Mutating a nanobody against a guanine nucleotide-binding protein-like 3 homolog

The target is a guanine nucleotide-binding protein-like 3 homolog, possibly just one domain of it. The site is a surface formed by several helices and their adjoining loops.

Target sequence: MILASGPMSDASVALKNAVRVESLDDPITPVEAILSRCDKRQIMLKYNIPDFDDTMEFLSLVSKNQGKVKKGGVPDREASARIVLQDWNGGKIKYFTHPPEL

Starting nanobody: QVQLQESGGGLVQAGGSLRLSCAASGSVPLILLAGWYRQAPGKQRELLASIRYGGVADYADSVKDRFTISRDNAKNTVYLQINSLKPEDTAVYYCNSLIVLRNGSVGDYWGQGTQVTVSS

Predicted structure:
């Protein structure tokens, strides 16, 4: 059953999300904010990666697992960060909602 | 600098409805997550609903049948429709947004709150 807002409205929202993510100068810092709100085990299962200690390691693992590498085999962490942000915006990542710690 | 401003609160009779608004001012390139919270006297602040930039909404079980969160990205405004109000819903309602600036920095912004008072 097709729900209320119709395909063009949904497609327009998806396109605007992609353009916004691509326009960011630094996509890595927002991923750190997302990870602080996520259960690590669910993130590991989502991206099929092993345990990680910080955002840079997370993005390196995602990059290698998805084949997003630069010259010399260096992980393309920015490309992976943009993918994670798009997944977040699309609701594909579960998260916690907690009161701000600070 | 980004500022959030709530509006739409007030005094309403039980069974009534209100539409709360949270308008963001300033340059707002990406809102990762927007949410509505409330805090009643003597209670902890509680999350009611949240919505991501793409429109995906999540609700606390206690309100999912009565409250609806939505957003208008052109106006940088997030709404909370609160229906079938009960005296127990009396609280200060706060909006919150996790906002990414163009340089990638992330800020967690709160409004000052809007009072909702439900009379029997």
């Amino acid at each position: 059953m097709i729900l209320a807002s119709g395909p063009m409205s949904d497609a327009s929202v998806a396109l605007k999300n992609a353009v916004r993510v691509e326009s960011l100068d630094d996509p890595i810092t927002p991923v750190e904010a997302i990870l602080s709100r996520c259960d690590k085990r669910q993130i590991m299962l989502k991206y099929n990666i092993p345990d990680f200690d910080d955002t840079m390691e997370f993005l390196s693992l995602v990059s290698k697992n998805q084949g997003k590498v630069k010259k010399g085999g260096v992980p393309d962490r920015e490309a992976s960060a943009r993918i994670v942000l798009q997944d977040w915006n699309g609701g594909k990542i579960k998260y916690f909602t907690h009161p701000p710690e600070l | 600098q980004v500022q959030l401003q709530e509006s739409g609160g007030g005094l309403v009779q039980a069974g009534g409805s209100l539409r709360l608004s949270c308008a963001a001012s300033g340059s707002v390139p990406l809102i990762l997550l927007a949410g509505w919270y409330r805090q009643a006297p003597g209670k902890q602040r509680e999350l009611l609903a949240s919505i991501r930039y793409g429109g995906v909404a999540d609700y606390a079980d206690s309100v999912k049948d009565r409250f609806t969160i939505s957003r208008d990205n052109a106006k940088n405004t997030v709404y909370l429709q609160i229906n079938s109000l009960k005296p127990e819903d009396t609280a200060v309602y706060y909006c919150n947004s996790l906002i990414v600036l163009r340089n990638g920095s992330v800020g967690d912004y709160w409004g000052q709150g809007t009072q909702v008072t439900v009379s029997s």

All structures and binding effects here are inferred by computation, and none has been observed experimentally. Numbering is sequential along each chain, not by an antibody scheme. Each mutant is built on and compared with the baseline, the best design so far. Mutations are always in the nanobody.

Changing Arg52 to Lys and Gly54 to Asn, both in CDR2, is predicted to impair binding. Arg52 had lain against the target's Trp88, Gly91 and Tyr95, hydrogen bonding to the backbone of Trp88 and Ile93, while Gly54 grazed Val13 and Asn89. The mutant cannot be placed reliably, so the cause is unresolved.

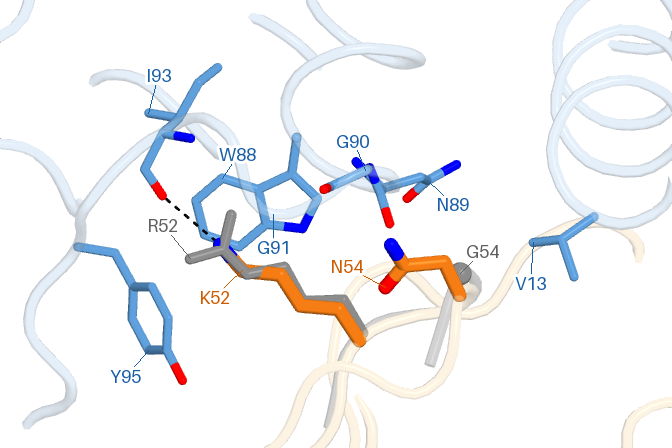
Arg52 to Lys and Gly54 to Asn near the target's Trp88, Asn89 and Tyr95, with old side chains gray, new ones orange and target residues blue. In every panel, a dashed line is a polar contact in that particular model; some don't hold up in repeat predictions, and the text doesn't count them.

In CDR3, Val100 to Arg with Arg102 to Asn is far inferior by the score. Val100 had rested on the target's Leu24 and Pro30, and Arg102 had made a backbone hydrogen bond with Asp25. A charge on that nonpolar patch may be costly, but no dependable pose emerges to show it.

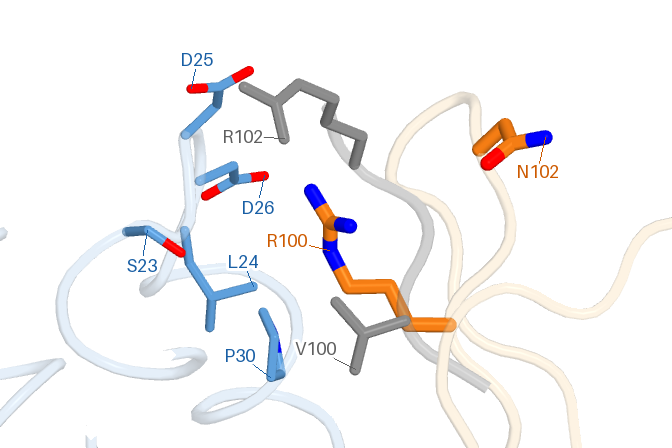
Val100 to Arg and Arg102 to Asn near the target's Leu24, Asp25 and Pro30.

The CDR1 pair Pro29 to Val and Leu32 to Phe is predicted to impair binding. In the baseline, Pro29 hydrogen bonds through its backbone to the target's Arg20, while Leu32 nestles against Ile34 and Trp88 and makes a backbone hydrogen bond to the latter. A phenyl ring might crowd this spot, though the pose is uncertain and either mutation could be responsible.

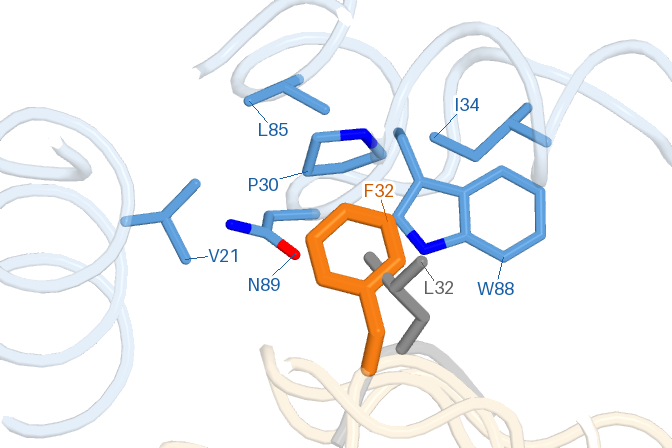
Leu32 to Phe near the target's Pro30, Ile34 and Trp88.

Leu32 to Arg alone is predicted to impair binding severely. The complex again cannot be modelled with confidence, but a long, charged side chain probably suits the target's hydrophobic Ile34 and Trp88 poorly.

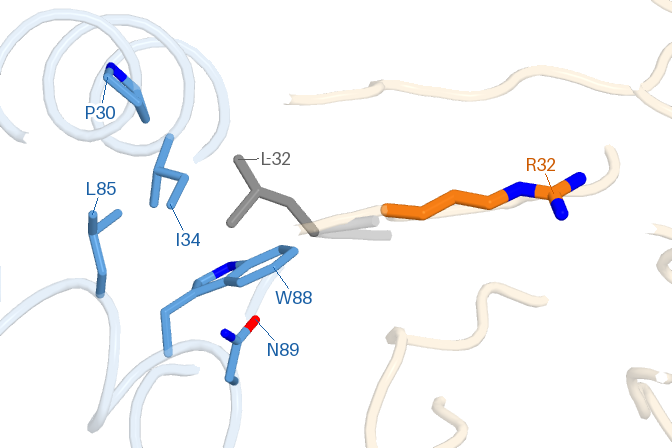
Leu32 to Arg near the target's Ile34, Leu85 and Trp88.

Leu30 to Met, also in CDR1, is superior by the score. Leucine only brushed the target's Arg20, Leu24 and Asn89, whereas methionine lies against Arg20, Val21 and Leu24. Its longer, flexible chain seems to reach a surface that leucine misses. Although the nanobody's Val106 loses contact with the target's Thr29, this mutant becomes the baseline.

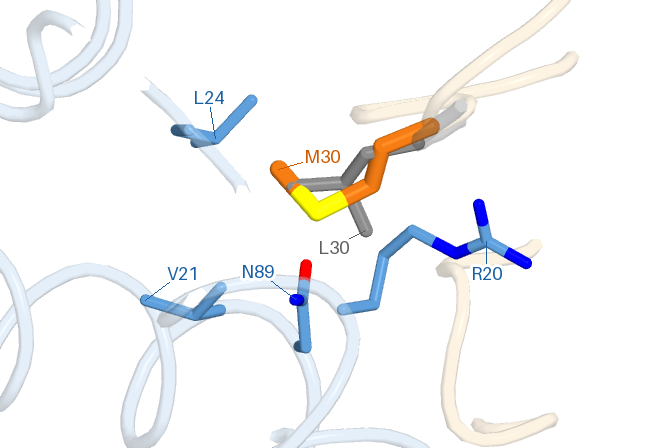
Leu30 to Met near the target's Arg20, Val21 and Leu24.

Val56 to Ser in CDR2 leaves the score about level. Valine covered the target's Gly90 and Gly91, and serine scarcely meets Gly91. Elsewhere, the nanobody's Tyr53 trades packing on Asn17 for a hydrogen bond to Arg20, and its Val106 regains Thr29. The glycine contacts appear dispensable, and the baseline stands.

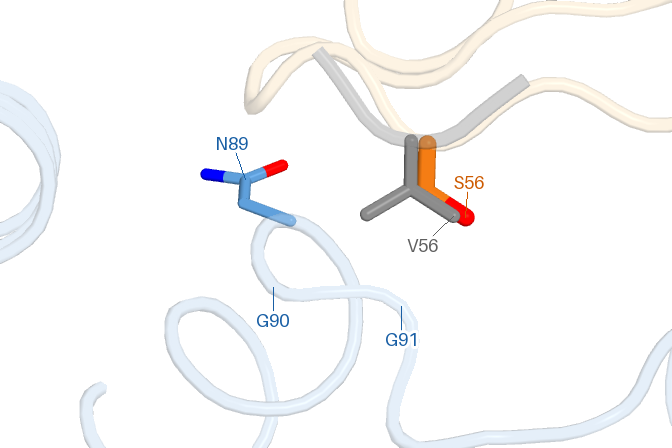
Val56 to Ser near the target's Asn89, Gly90 and Gly91.

Combining Val100 to Met with Gly104 to Leu in CDR3 gives a mutant far inferior by the score. Both add bulk, one where valine met the target's Leu24 and Pro30, the other where glycine skimmed Asp26, Thr29 and Pro30. Crowding is plausible, but there is no trustworthy pose to check.

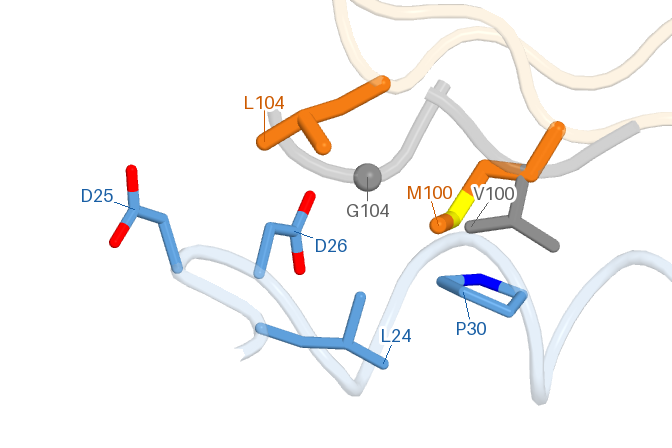
Val100 to Met and Gly104 to Leu near the target's Leu24, Asp26 and Pro30.

Together, Pro29 to Leu, Tyr53 to Leu and Gly104 to Asn are predicted to improve binding. Leu29 keeps the backbone hydrogen bond to the target's Arg20. Tyr53 had leaned on Asn17, Arg20 and Asn89; leucine retains Asn89 and makes a backbone hydrogen bond to Asn17. Asn104 settles against Asp26, which glycine hardly reached.

Other nanobody residues adjust. Leu32 shifts its packing from the target's Trp88 to Pro30, Asn73 hydrogen bonds to Asn17, Met30 leaves Arg20, and Gly54 loses a backbone bond with Asn89. No single mutation can be credited, and all three enter the baseline.

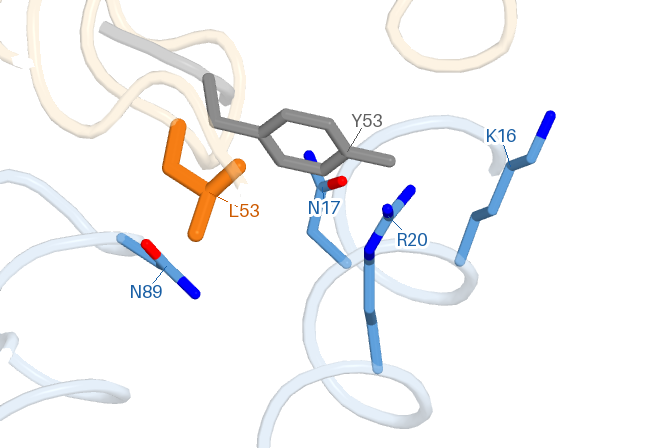
Tyr53 to Leu near the target's Asn17, Arg20 and Asn89.

The mutant carrying Met30 to Val, Ser50 to Gly and Asp58 to Glu is inferior by the score. Methionine was lying on the target's Leu24 and Pro30, while valine only grazes Arg20 and Leu24. In CDR2, Gly50 loses serine's hydrogen bond to the target's Tyr95, whereas Glu58 keeps aspartate's bond to that residue and adds packing. The losses from the shortened side chains probably outweigh this and new hydrogen bonds elsewhere.

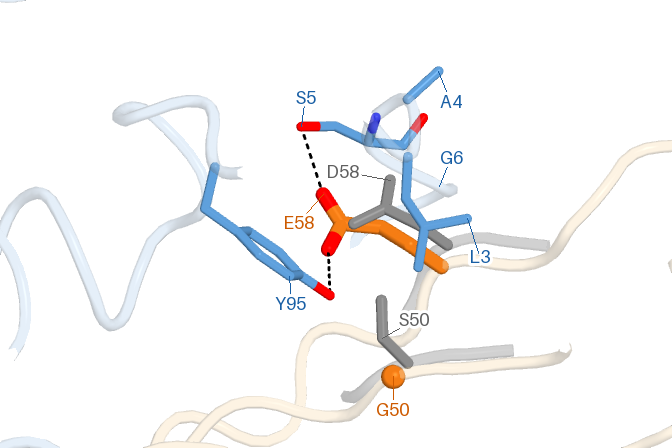
Asp58 to Glu and Ser50 to Gly near the target's Tyr95 and Leu3 through Gly6.

On its own, Ser50 to Pro is predicted to impair binding. Proline touches the target's Tyr95 but has no hydroxyl to bond with it. The nanobody's Leu53 and Asn73 also lose their hydrogen bonds to the target's Asn17, so the cost may reflect both the missing hydroxyl and a shifted CDR2.

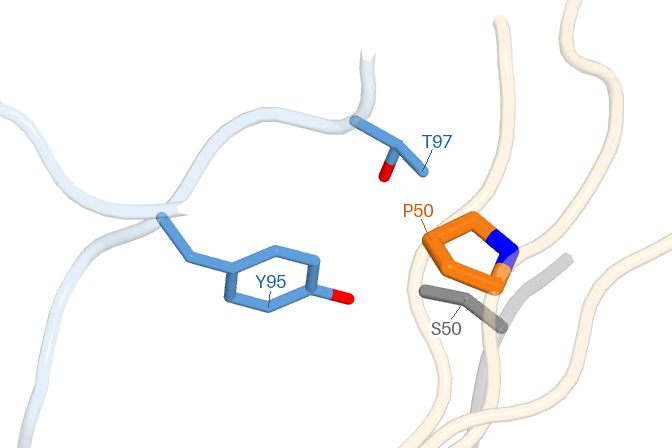
Ser50 to Pro near the target's Tyr95 and Thr97.

Leu53 to Phe, Val56 to Ile and Asn104 to Ser together leave predicted binding essentially unchanged. Phenylalanine lacks leucine's backbone bond to the target's Asn17 but spreads across Asn17, Arg20 and Asn89. Ile56 keeps Gly91 and drops Gly90, and Ser104 still meets Asp26. These look like even trades, and none is carried forward.

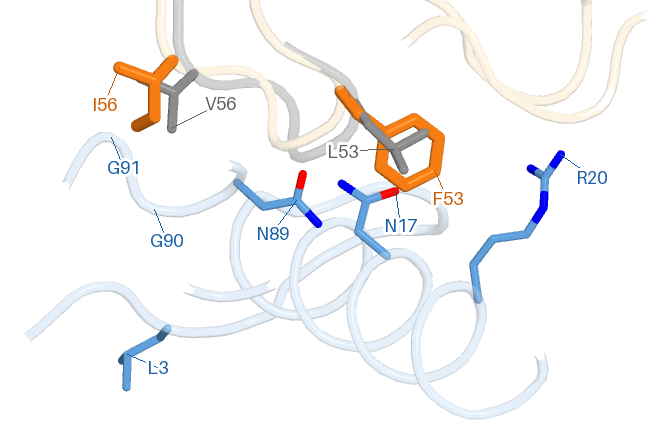
Leu53 to Phe and Val56 to Ile near the target's Asn17, Arg20, Asn89 and Gly91.

With Arg52 to Pro and Gly54 to Ser, the design is superior by the score. Proline gives up arginine's contact with the target's Gly91 and its bond to the Ile93 backbone, yet stays against Trp88 and Tyr95. Ser54 loses glycine's backbone bond to Asn89 and only skims that region. Meanwhile the nanobody's Leu53 gains the target's Trp88 and Met30 recovers Arg20, though Val56 leaves Gly90 and Gly91. A compact, rigid proline may seat the loop better on the aromatic rings, but its effect cannot be separated from serine's. Both join the baseline.

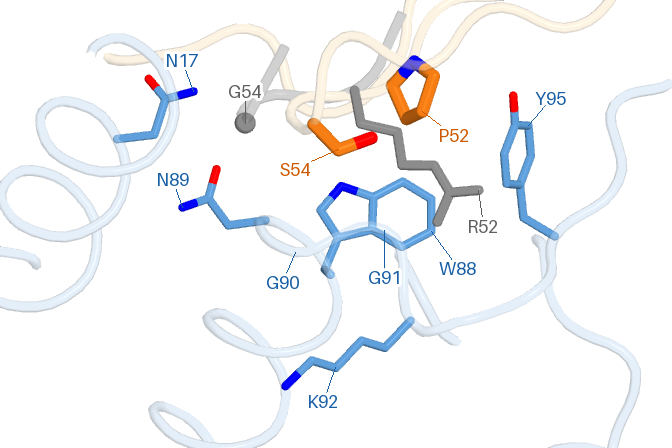
Arg52 to Pro and Gly54 to Ser near the target's Trp88, Asn89 and Tyr95.

Pro52 to Leu with Val106 to Ile in CDR3 is predicted to impair binding greatly. Leu52 still meets the target's Trp88 and Tyr95, and Ile106 keeps Thr29 and Ala33 but loses Pro30. The pose shifts, and the nanobody's Leu53 no longer packs against Asn17 or Trp88. Either larger side chain could be displacing the loops.

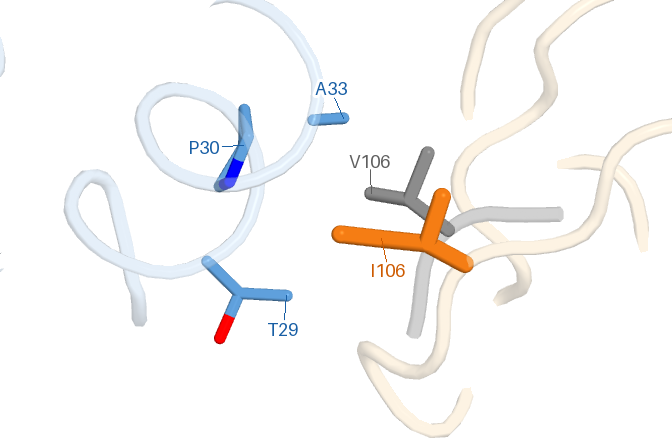
Val106 to Ile near the target's Thr29, Pro30 and Ala33.

Val56 to Ser on the present baseline makes no real difference to the score and is not kept. Both residues have only a glancing contact with the target's Tyr95, suggesting that this position contributes little.

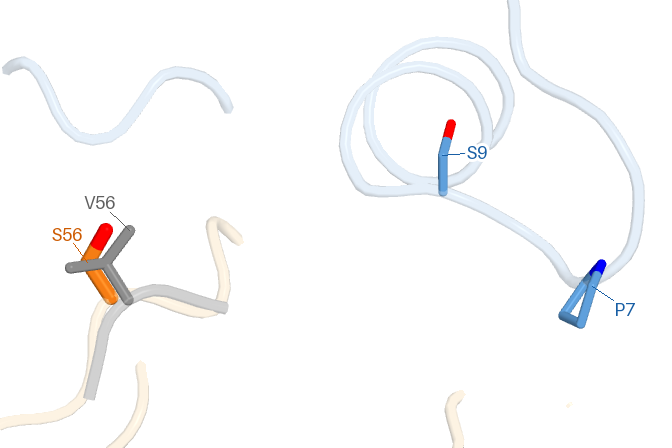
Val56 to Ser near the target's Pro7 and Ser9.

Leu53 to Val is far inferior by the score. Leucine lay against the target's Asn17, Trp88 and Asn89, with a backbone hydrogen bond to Asn17; valine keeps only Asn89. Since tyrosine and phenylalanine also reached Asn17, the short, beta-branched valine seems unable to span the gap between these helices.

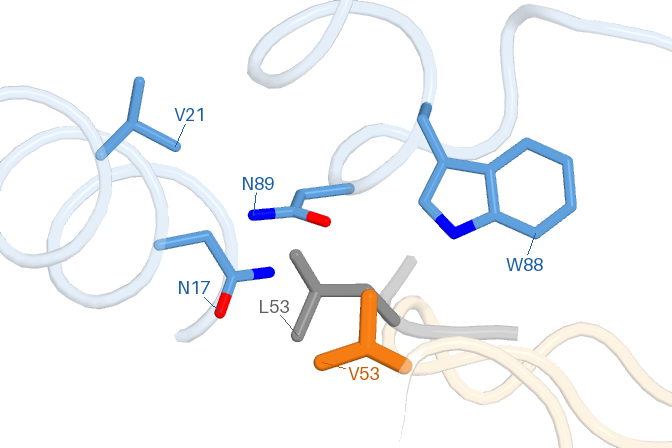
Leu53 to Val near the target's Asn17, Trp88 and Asn89.

Leu32 to Ile, Ser54 to Ile and, in CDR3, Asn96 to Ser are together predicted to impair binding sharply. Leu32 had rested on the target's Pro30, with its backbone bonded to Trp88. Ser54 sat loosely beside Trp88 through Gly91, and Asn96 hardly touched Arg37. Beta-branching might distort either of the first two loops, but without a credible pose the contacts cannot explain the result.

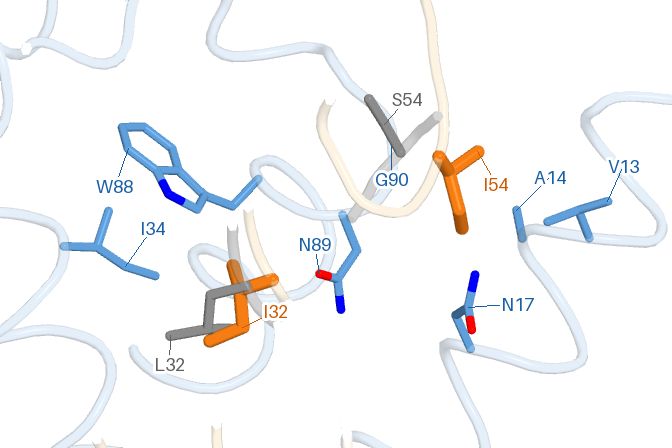
Ser54 to Ile and Leu32 to Ile near the target's Asn17, Ile34, Trp88 and Asn89.

The best design carries Pro29 to Leu, Leu30 to Met, Arg52 to Pro, Tyr53 to Leu, Gly54 to Ser and Gly104 to Asn. It is far superior to the start by the score, though its interface is predicted with only moderate confidence.

Final nanobody: QVQLQESGGGLVQAGGSLRLSCAASGSVLMILLAGWYRQAPGKQRELLASIPLSGVADYADSVKDRFTISRDNAKNTVYLQINSLKPEDTAVYYCNSLIVLRNNSVGDYWGQGTQVTVSS

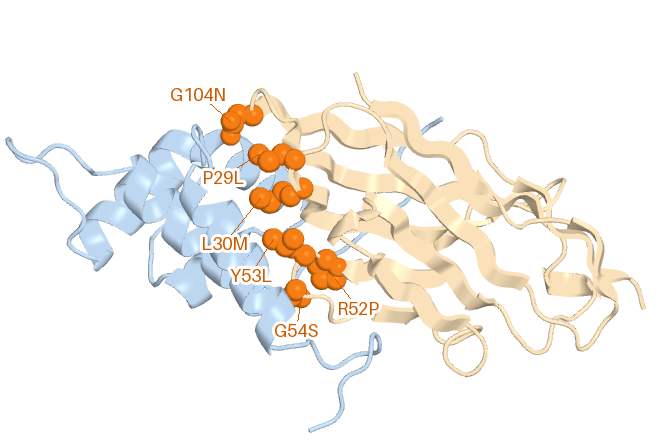
The whole final complex, with the target pale blue, the nanobody pale orange and side chains that differ from the start as orange spheres.

For this target, the predictions favor closely fitted nonpolar side chains supported by a few polar bonds. In CDR1, they favor a long, flexible Met30 over the target's Arg20, Val21 and Leu24, and Leu32 beside its Pro30 and Trp88. In CDR2, they favor the Ser50 hydroxyl for the target's Tyr95, Pro52 (tested together with Ser54) against Trp88 and Tyr95, and a side chain at least as long as leucine at 53 to reach Asn17 and Asn89. Position 56 appears tolerant. In CDR3, compact valines at 100 and 106 cover the target's Pro30, and Asn104 meets Asp25 and Asp26. The nanobody's Asp108 retains a salt bridge to the target's Arg37, though its value is untested.

The single mutants argue against arginine at nanobody position 32, proline at 50 and valine at 53. Less certainly, because the evidence comes from combined mutations, the predictions also disfavor shortening Met30 or adding bulk at 100 and 106.